# Side-chain changes in a minibinder for neurexin-1

The target is the laminin G-like domain of neurexin-1 from Bos taurus.

Target sequence: VLSYDGSMFMKIQLPVVMHTEAEDVSLRFRSQRAYGILMATTSRDSADTLRLELDAGRVKLTVNLDCIRINCNSSKGPETLFAGYNLNDNEWHTVRVVRRGKSLKLTVDDQQAMTGQMAGDHTRLEFHNIETGIITERRYLSSVPSNFIGHLQSLTFNGMAYIDLCKNGDIDYC

Starting binder sequence: SSPAEDREKTRRGLEISKEIGLDIELALRLIKALQHGSEEEKEEALRIGIKTGFVRIIHPENNN

Predicted structure:
């Protein structure tokens, strides 16, 4: 379990850019705050992102693909899904995101999944970083919600359990 | 990405490998896997990268 006081973050920085056509992301969180960033992918070369955040006590998923500009979309903005309500009740909640190409699925706890479909032909997500608690990449700062205050555990991104690897890998808190 | 972009991205990865003392042959294999590998190859490359420091985990207490 990682604890966040608004000044804490964990950033996984890749040595080279990563491109994926599909993502399977899960995490558990607990918070009393209605707003705050849970996790996001960020890129140094584009505004691509897969971002999870608390928004008015709901989980908000934002996905932006193949975008050089922070607001790039020739006819539509980033795809956004919402799931859950009143999730800032200081109880553990589970979030899962599954993207396969243009298909999006967002699930909170055992509720019925919220689904969406990306517009356009772009299916590739570009990223250099996975960030939790605070988004630190300068390109994204104008669009970032509040820093997270609460607790995260069990973050898994495409089979990589990053929080558990830090803890079990003896990387000292990371 | 273009061939020129791929060369620049490989160069940046190799600069990181030099900074941390990672074997150059291993670094090249990890870069290739991260850029072009199957999902399973990417996952393995990420695990090796974390253990060797090639994939960096950054937080306030180890902000070096």
């Amino acid at each position: 379990v990682l604890s966040y006081d608004g000044s804490m973050f964990m950033k996984i920085q890749l040595p080279v850019v990563m491109h994926t056509e599909a993502e399977d992301v899960s995490l558990r969180f607990r918070s009393q705050r209605a707003y705050g960033i849970l996790m996001a992918t960020t890129s140094r070369d584009s505004a691509d992102t897969l971002r999870l955040e608390l928004d008015a006590g709901r989980v908000k998923l934002t996905v932006n693909l193949d975008c050089i500009r922070i607001n790039c979309n020739s006819s539509k903005g980033p795809e956004t899904l919402f799931a859950g309500y009143n999730l800032n009740d200081n109880e553990w909640h589970t979030v899962r995101v599954v993207r396969r190409g243009k298909s999006l699925k967002l699930t909170v706890d055992d509720q019925q999944a919220m689904t969406g479909q990306m517009a356009g032909d772009h299916t590739r997500l570009e990223f250099h970083n996975i960030e939790t608690g605070i988004i630190t990449e300068r390109r994204y700062l104008s669009s970032v919600p509040s820093n997270f205050i609460g607790h995260l555990q069990s973050l898994t991104f495409n089979g990589m359990a990053y929080i558990d690897l830090c803890k079990n890998g003896d990387i000292d808190y990371c | 990405s273009s061939p020129a972009e791929d060369r620049e991205k490989t160069r940046r990865g190799l600069e990181i490998s030099k900074e941390i003392g990672l074997d150059i042959e291993l670094a090249l294999r990890l870069i290739k896997a991260l850029q072009h590998g199957s999902e399973e190859e990417k996952e393995e490359a990420l695990r090796i990268g974390i253990k060797t420091g090639f994939v960096r985990i950054i937080h306030p207490e180890n902000n070096n």

All structures and binding changes described here are computational predictions rather than experimental observations.

## Glu43Asp

Glu43, in the binder's third helix, rests against target Met160. Shortening it to aspartate is computed to be neutral, so the starting design remains the current lead. Asp43 keeps both the contact and the negative charge, which may explain the tie.

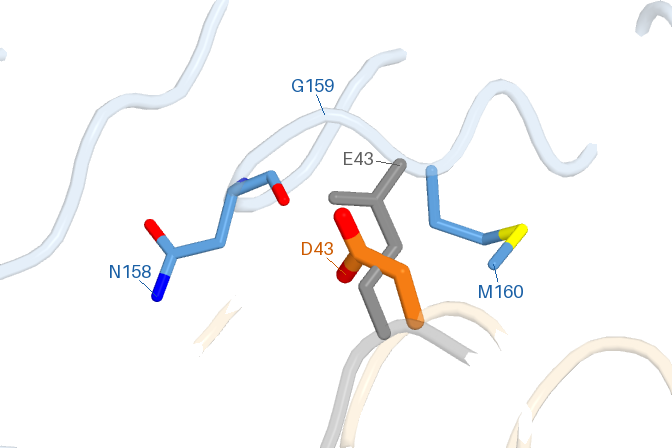
Glu43Asp beside target Asn158, Gly159 and Met160, with the old side chain gray, the new one orange and the target residues blue. Dashes in these pictures mark polar contacts in a single prediction; the discussion ignores those that don't recur across predictions.

## Glu43Arg + Leu46Ile

Binder Glu43 and Leu46, a helical turn apart, both touch target Met160. Changing them together is expected to help, and this variant becomes the current lead. Arg43 hydrogen-bonds to the backbone of target Asn158 and lies along Gly159 and Met160, while Ile46 touches target Met160 and Tyr162. Arginine can donate a hydrogen bond to a backbone carbonyl, as glutamate cannot, but either mutation could supply the gain.

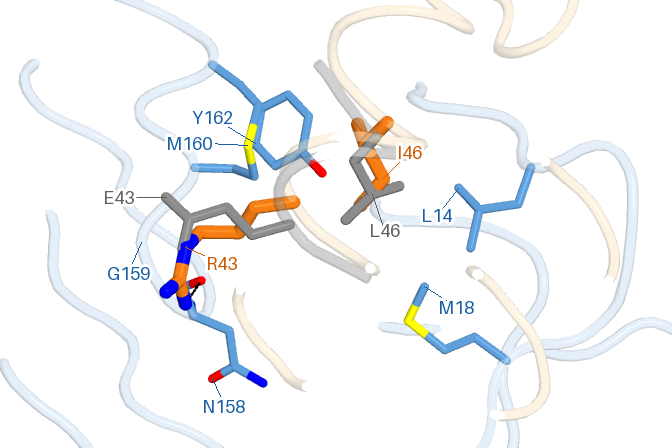
Glu43Arg + Leu46Ile with target Leu14, Met18, Asn158, Gly159, Met160 and Tyr162.

## Ile46Tyr + Ile50Phe

Aromatic rings replace two third-helix residues: Ile46, against target Met160 and Tyr162, and Ile50, against target Tyr162 and Ile171. The pair is computed to be unfavorable and is dropped. The rings reach further target residues, including Ile12 and Leu165, but binder Leu34 loses target Val16 and Met18, and binder Arg12 loses its salt bridge to target Asp45. Extra bulk here may disturb the fit elsewhere.

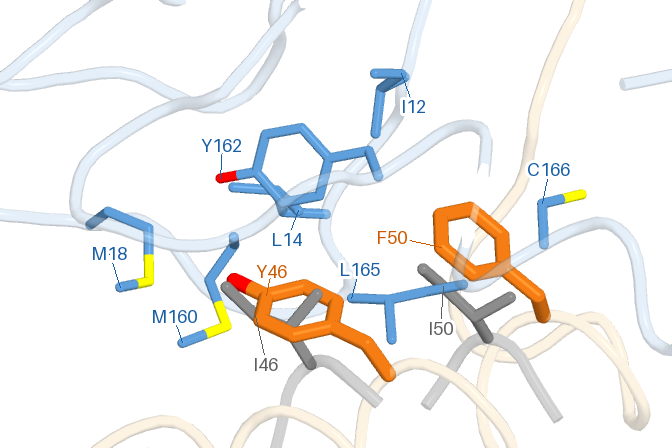
Ile46Tyr + Ile50Phe among target Ile12, Leu14, Met160, Tyr162, Leu165 and Cys166.

## Gln35Leu + Ile50Leu

Gln35, in the binder's second helix, only grazes target Val16 and Val17, while Ile50 meets target Tyr162 and Ile171. Leucine at both positions is computed to be favorable, and both are carried forward. Leu35 settles against target Val16, and Leu50 keeps its predecessor's partners. Better nonpolar cover for the valine is a plausible reason, although neither mutation is tested alone.

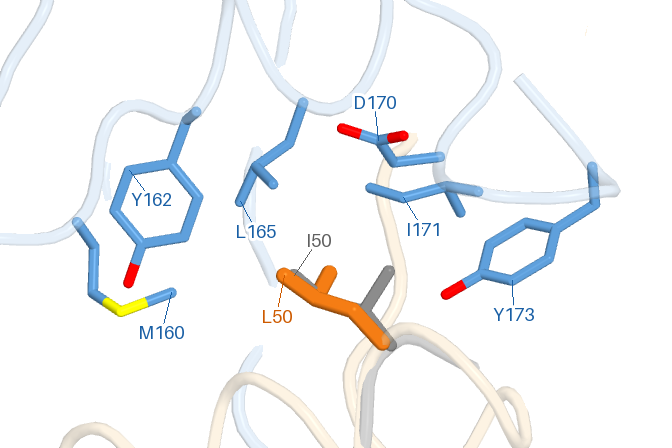
Ile50Leu near target Tyr162, Leu165 and Ile171.

## Lys9Asn

In the binder's first helix, Lys9 leans on target Val17. Asparagine is expected to help here, and it joins the current lead. Asn9 touches target Val16 and Val17 and hydrogen-bonds to the latter's backbone. Binder Glu5 gains a salt bridge to target Arg124, and binder Arg12 now lies against target Arg44 despite their like charges. The benefit may owe more to removing a long cationic side chain near target arginines than to any new contact.

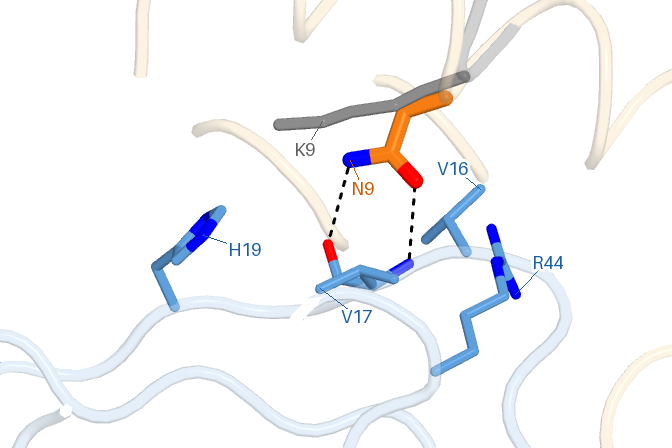
Lys9Asn with target Val16, Val17, His19 and Arg44.

## Arg12Asn

Arg12, also in the first helix, forms a salt bridge with target Asp45 while lying against target Arg44. Its replacement is expected to make little difference and is not kept. Asn12 hardly reaches the target, so the lost attraction and the relieved repulsion may cancel.

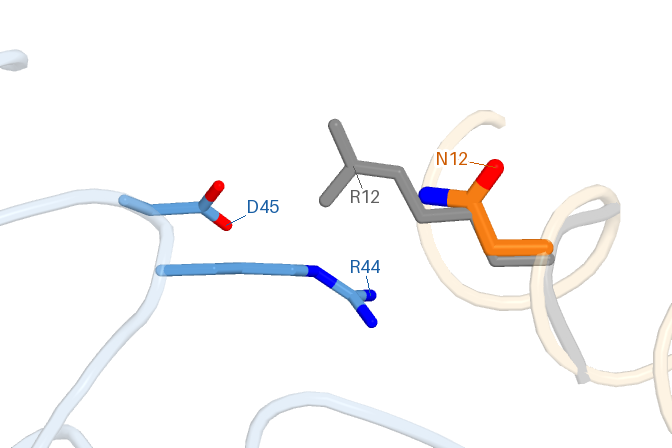
Arg12Asn opposite target Arg44 and Asp45.

## Leu34Lys + Arg56Glu

Leu34 in the second helix covers target Pro15, Val16 and Met18, and Arg56 in the binder's strand pairs backbone to backbone with target Gln13. This variant is expected to hurt severely and is rejected. No reliable bound arrangement emerges, so its contacts are unknown. Burying a lysine on a nonpolar patch could be costly, but the charge reversal in the strand may also contribute.

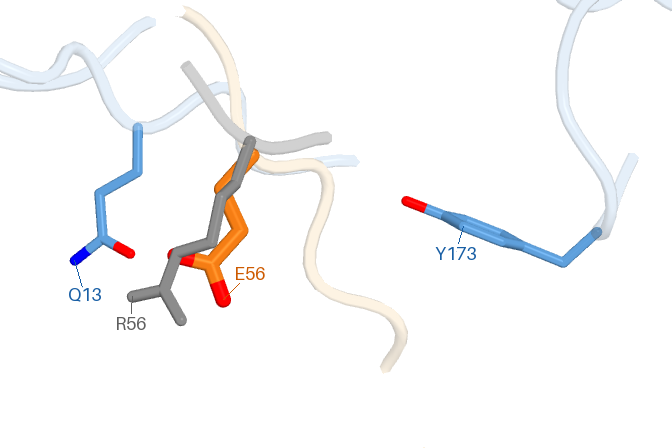
Arg56Glu with target Gln13 and Tyr173.

## Ile16Glu + Arg47Met

Binder Ile16, in the first helix, touches target Pro15, and binder Arg47, in the third, touches target Met160. The computed effect of the pair is neutral, leaving the current lead in place. Glu16 still meets the proline, and Met47 adds target Leu165. Both sites may be exposed enough to accept charged or nonpolar side chains.

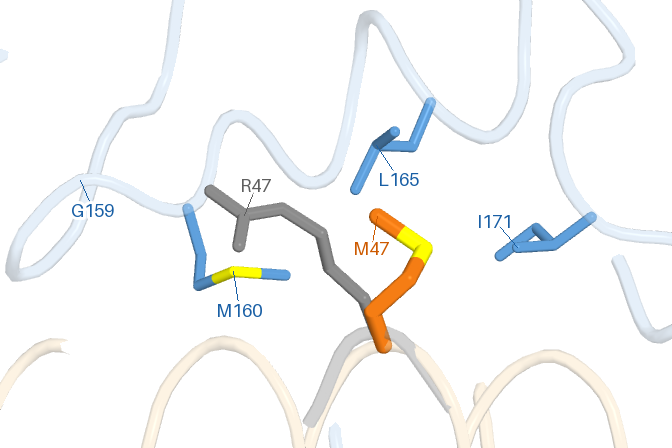
Arg47Met near target Gly159, Met160, Leu165 and Ile171.

## Arg43Asn + Ile58Trp

Binder Arg43 hydrogen-bonds to the backbone of target Asn158. Ile58, in the binder's strand, pairs with the backbone of target Lys11 and touches Gln13. Together the mutations are expected neither to help nor to hurt, and are set aside. Both new residues preserve those hydrogen bonds, and Trp58 adds one to target Gln13. A neutral donor thus appears able to stand in for arginine, unless the tryptophan masks a loss.

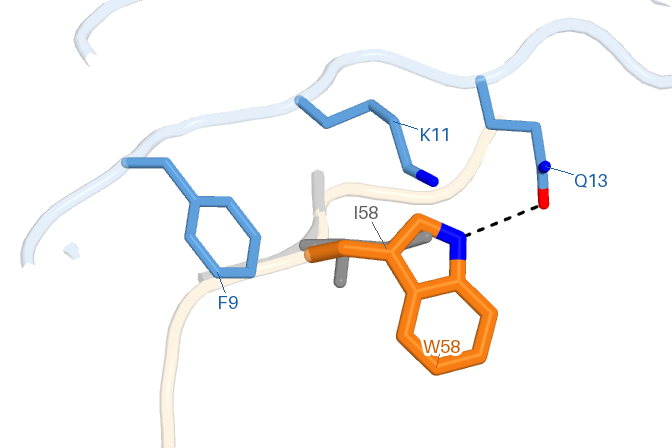
Ile58Trp beside target Phe9, Lys11 and Gln13.

## Asn9Ala

Binder Asn9 contacts target Val16 and Val17, with a hydrogen bond to the Val17 backbone. Trimming it to alanine is computed to change little, and asparagine stays. Ala9 touches only target Val16. The hydrogen bond therefore seems dispensable, which points to removal of lysine as the source of the earlier gain.

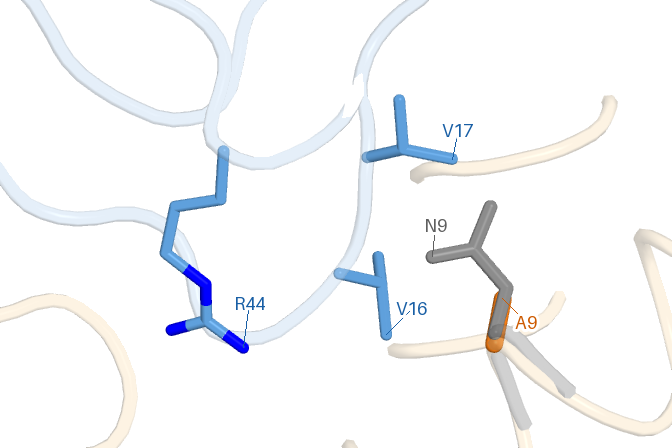
Asn9Ala with target Val16, Val17 and Arg44.

## Ile16Val

Binder Ile16 sits against target Pro15. No appreciable change is expected from valine, and the current lead stands. Val16 keeps the contact, suggesting that isoleucine's extra carbon adds little.

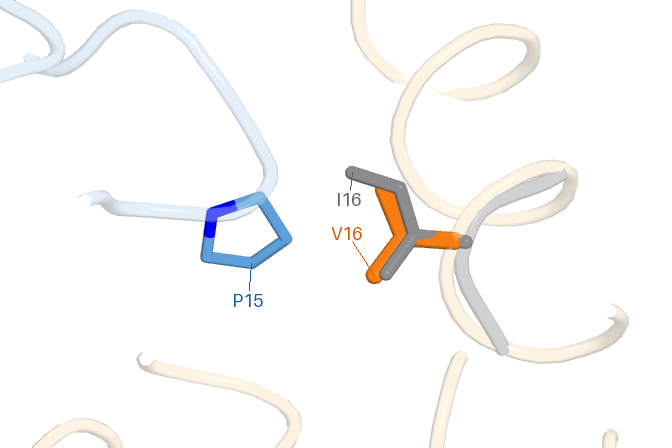
Ile16Val next to target Pro15.

## Ile31Val

In the binder's second helix, Ile31 touches target Val16. The smaller residue is computed to be neutral and is not adopted. Val31 reaches the same partner, so either branched side chain apparently suffices.

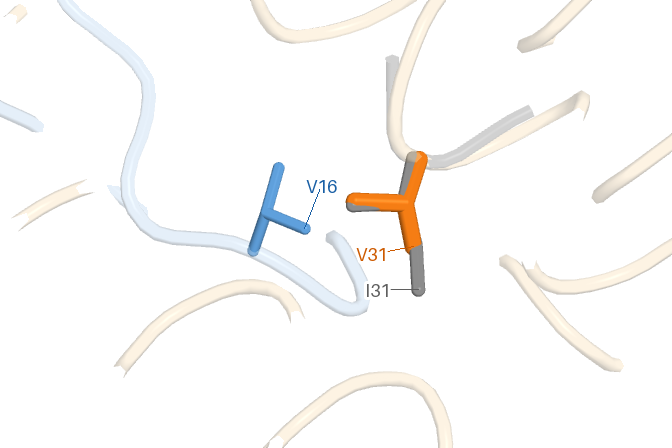
Ile31Val next to target Val16.

## Arg12Glu

This mutation reverses the charge of binder Arg12, which lies by target Arg44 and Asp45. The expected effect is negligible, so arginine remains. Glu12 forms a salt bridge with target Arg44, while binder Glu5 loses its bridge and binder Asn9 its hydrogen bond. With both charges on offer from the target, reversal probably just trades one pairing for another.

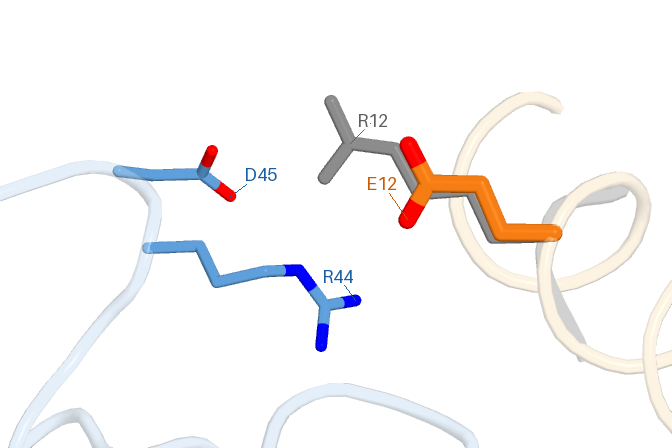
Arg12Glu opposite target Arg44 and Asp45.

## Ile46Phe

Binder Ile46 nestles among target Leu14, Met160 and Tyr162. Phenylalanine is expected to hurt and is discarded. The ring reaches target Ile12 but gives up Tyr162. Along the same helix, Arg43 loses its hydrogen bond to target Asn158, Arg47 leaves target Met160, and Leu50 leaves target Tyr162. The ring seems too large to let its neighbors seat properly.

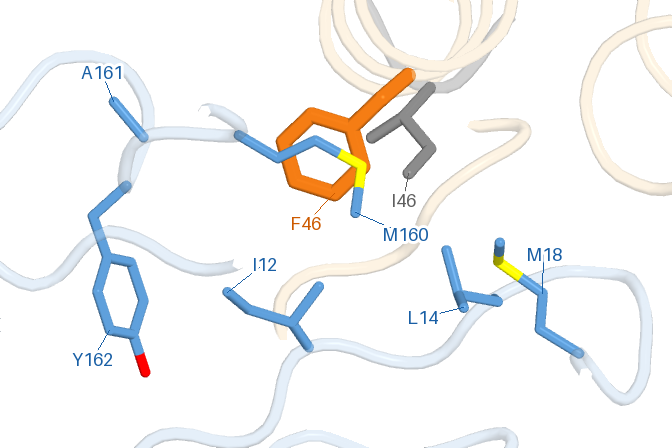
Ile46Phe among target Ile12, Leu14, Met18, Met160 and Tyr162.

## Asn9Gln + Leu50Ile

Binder Asn9 lies on target Val16 and Val17, and binder Leu50 on target Tyr162 and Ile171. This variant is computed to be on a par with the current lead, which is retained. Gln9 reproduces the asparagine's contacts, while Ile50 exchanges target Ile171 for Leu165. Tolerance of the original isoleucine hints that Gln35Leu mattered more in the earlier pair.

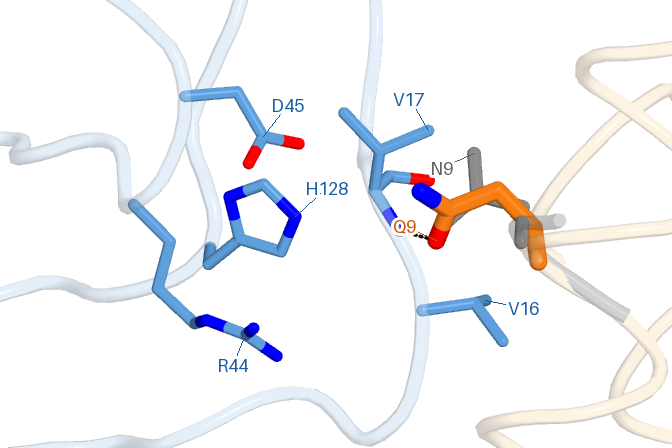
Asn9Gln near target Val16, Val17, Arg44 and Asp45.

## Arg12Lys + Arg56Lys

Lysines replace binder Arg12, the salt-bridge partner of target Asp45, and binder Arg56, the backbone partner of target Gln13. Binding is expected to stay about the same, and neither is kept. Lys12 merely brushes target Pro15, and the polar links made by binder Glu5 and Asn9 disappear, suggesting that these contribute little overall. Lys56 preserves both the charge and the strand pairing.

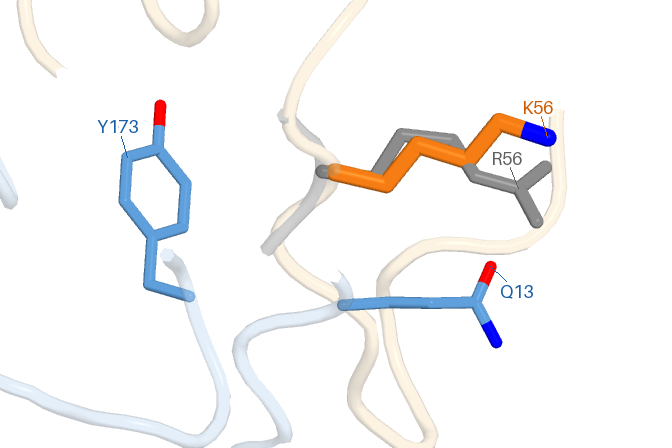
Arg56Lys with target Gln13 and Tyr173.

## Ile46Val + Arg56Val

Binder Ile46 contacts target Leu14, Met160 and Tyr162, while binder Arg56 pairs with target Gln13. Valine at both sites is computed to be strongly unfavorable, and the current lead is unchanged. The variant cannot be placed on the target with confidence, so contacts offer no explanation. Val46 may underfill its site, or position 56 may need a long cationic side chain.

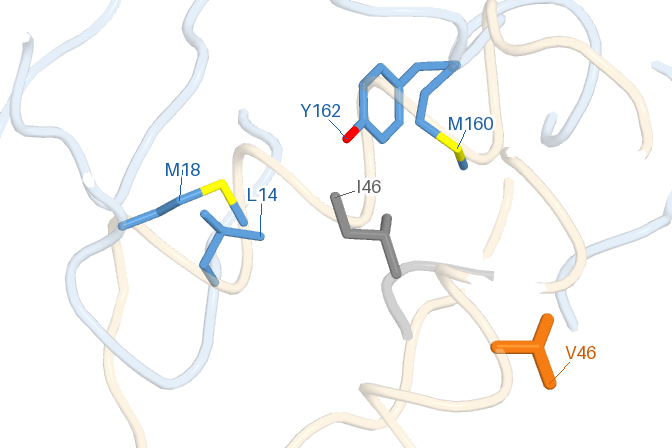
Ile46Val, with the variant overlaid on the earlier design's pose, among target Leu14, Met18, Met160 and Tyr162.

## Asn9His + Ile46Leu

Binder Asn9 touches target Val16 and Val17, and binder Ile46 touches target Leu14, Met160 and Tyr162. A neutral result is computed for this pair, which is not carried forward. His9 keeps target Val17, and Leu46 meets target Met18 and Met160. Since the original leucine seems adequate, the earlier gain from Glu43Arg + Leu46Ile may lie mostly with position 43, though no variant isolates it.

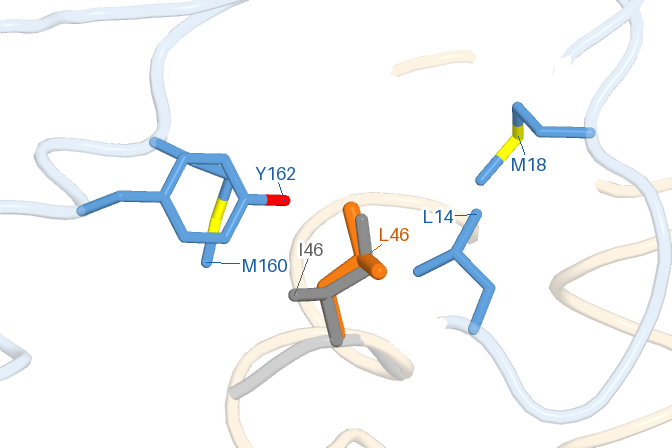
Ile46Leu among target Leu14, Met18, Met160 and Tyr162.

## Arg47Lys + Pro60Glu

Binder Arg47 rests on target Met160, and Pro60, just beyond the binder's strand, on target Met8 and Phe9. These mutations are expected to have no clear effect and are left out. Lys47 keeps its contact. Glu60 gives up target Met8 but forms a backbone hydrogen bond with target Phe9, plausibly through the amide hydrogen that proline lacks. The gain and loss may balance.

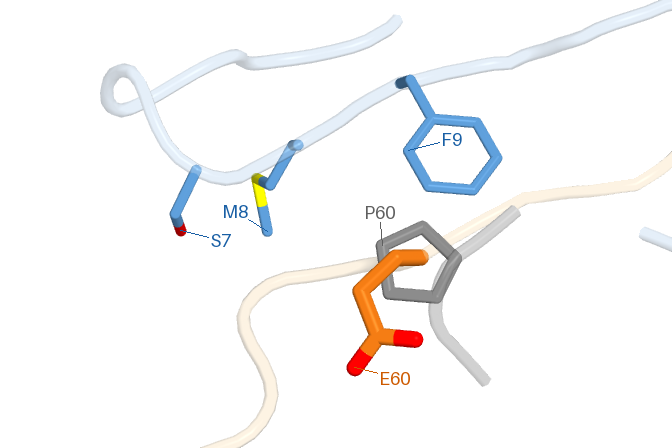
Pro60Glu beside target Ser7, Met8 and Phe9.

## The final design and what the target favors

The best design carries Lys9Asn + Gln35Leu + Glu43Arg + Leu46Ile + Ile50Leu and is predicted to bind far better than the start, with a confidently modelled interface.

Final binder sequence: SSPAEDRENTRRGLEISKEIGLDIELALRLIKALLHGSEEEKREAIRIGLKTGFVRIIHPENNN

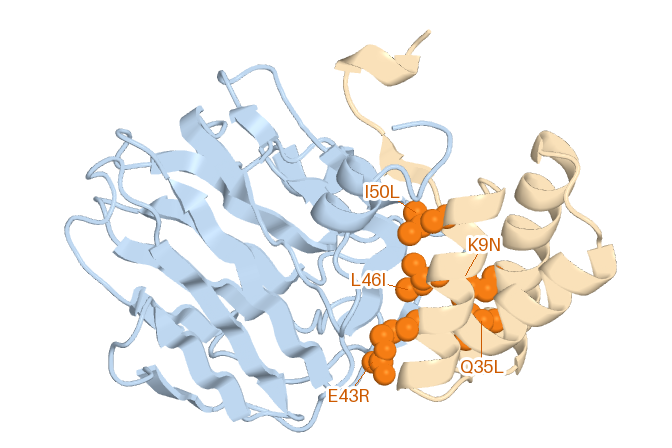
The final complex, with the target pale blue, the binder pale orange and the side chains that differ from the start as orange spheres.

The predictions favor medium-sized aliphatic side chains over two nonpolar patches. Binder Ile31, Leu34 and Leu35 together cover target Pro15, Val16 and Met18, while isoleucine or leucine at binder positions 46 and 50 covers the region around target Met160 and Tyr162. Alongside, binder residues 56 and 58 pair through their backbones with target Gln13 and Lys11, and arginine or lysine suits position 56.

At binder position 43, the predictions lean toward a hydrogen-bond donor over an acid, and at position 9 they favor an uncharged residue over lysine. Binder positions 12, 16, 47 and 60 tolerate the substitutions tried. They disfavor an aromatic ring at position 46. The largest predicted losses come when position 56 loses its positive charge together with either lysine at 34 or valine at 46, so both combinations are best avoided.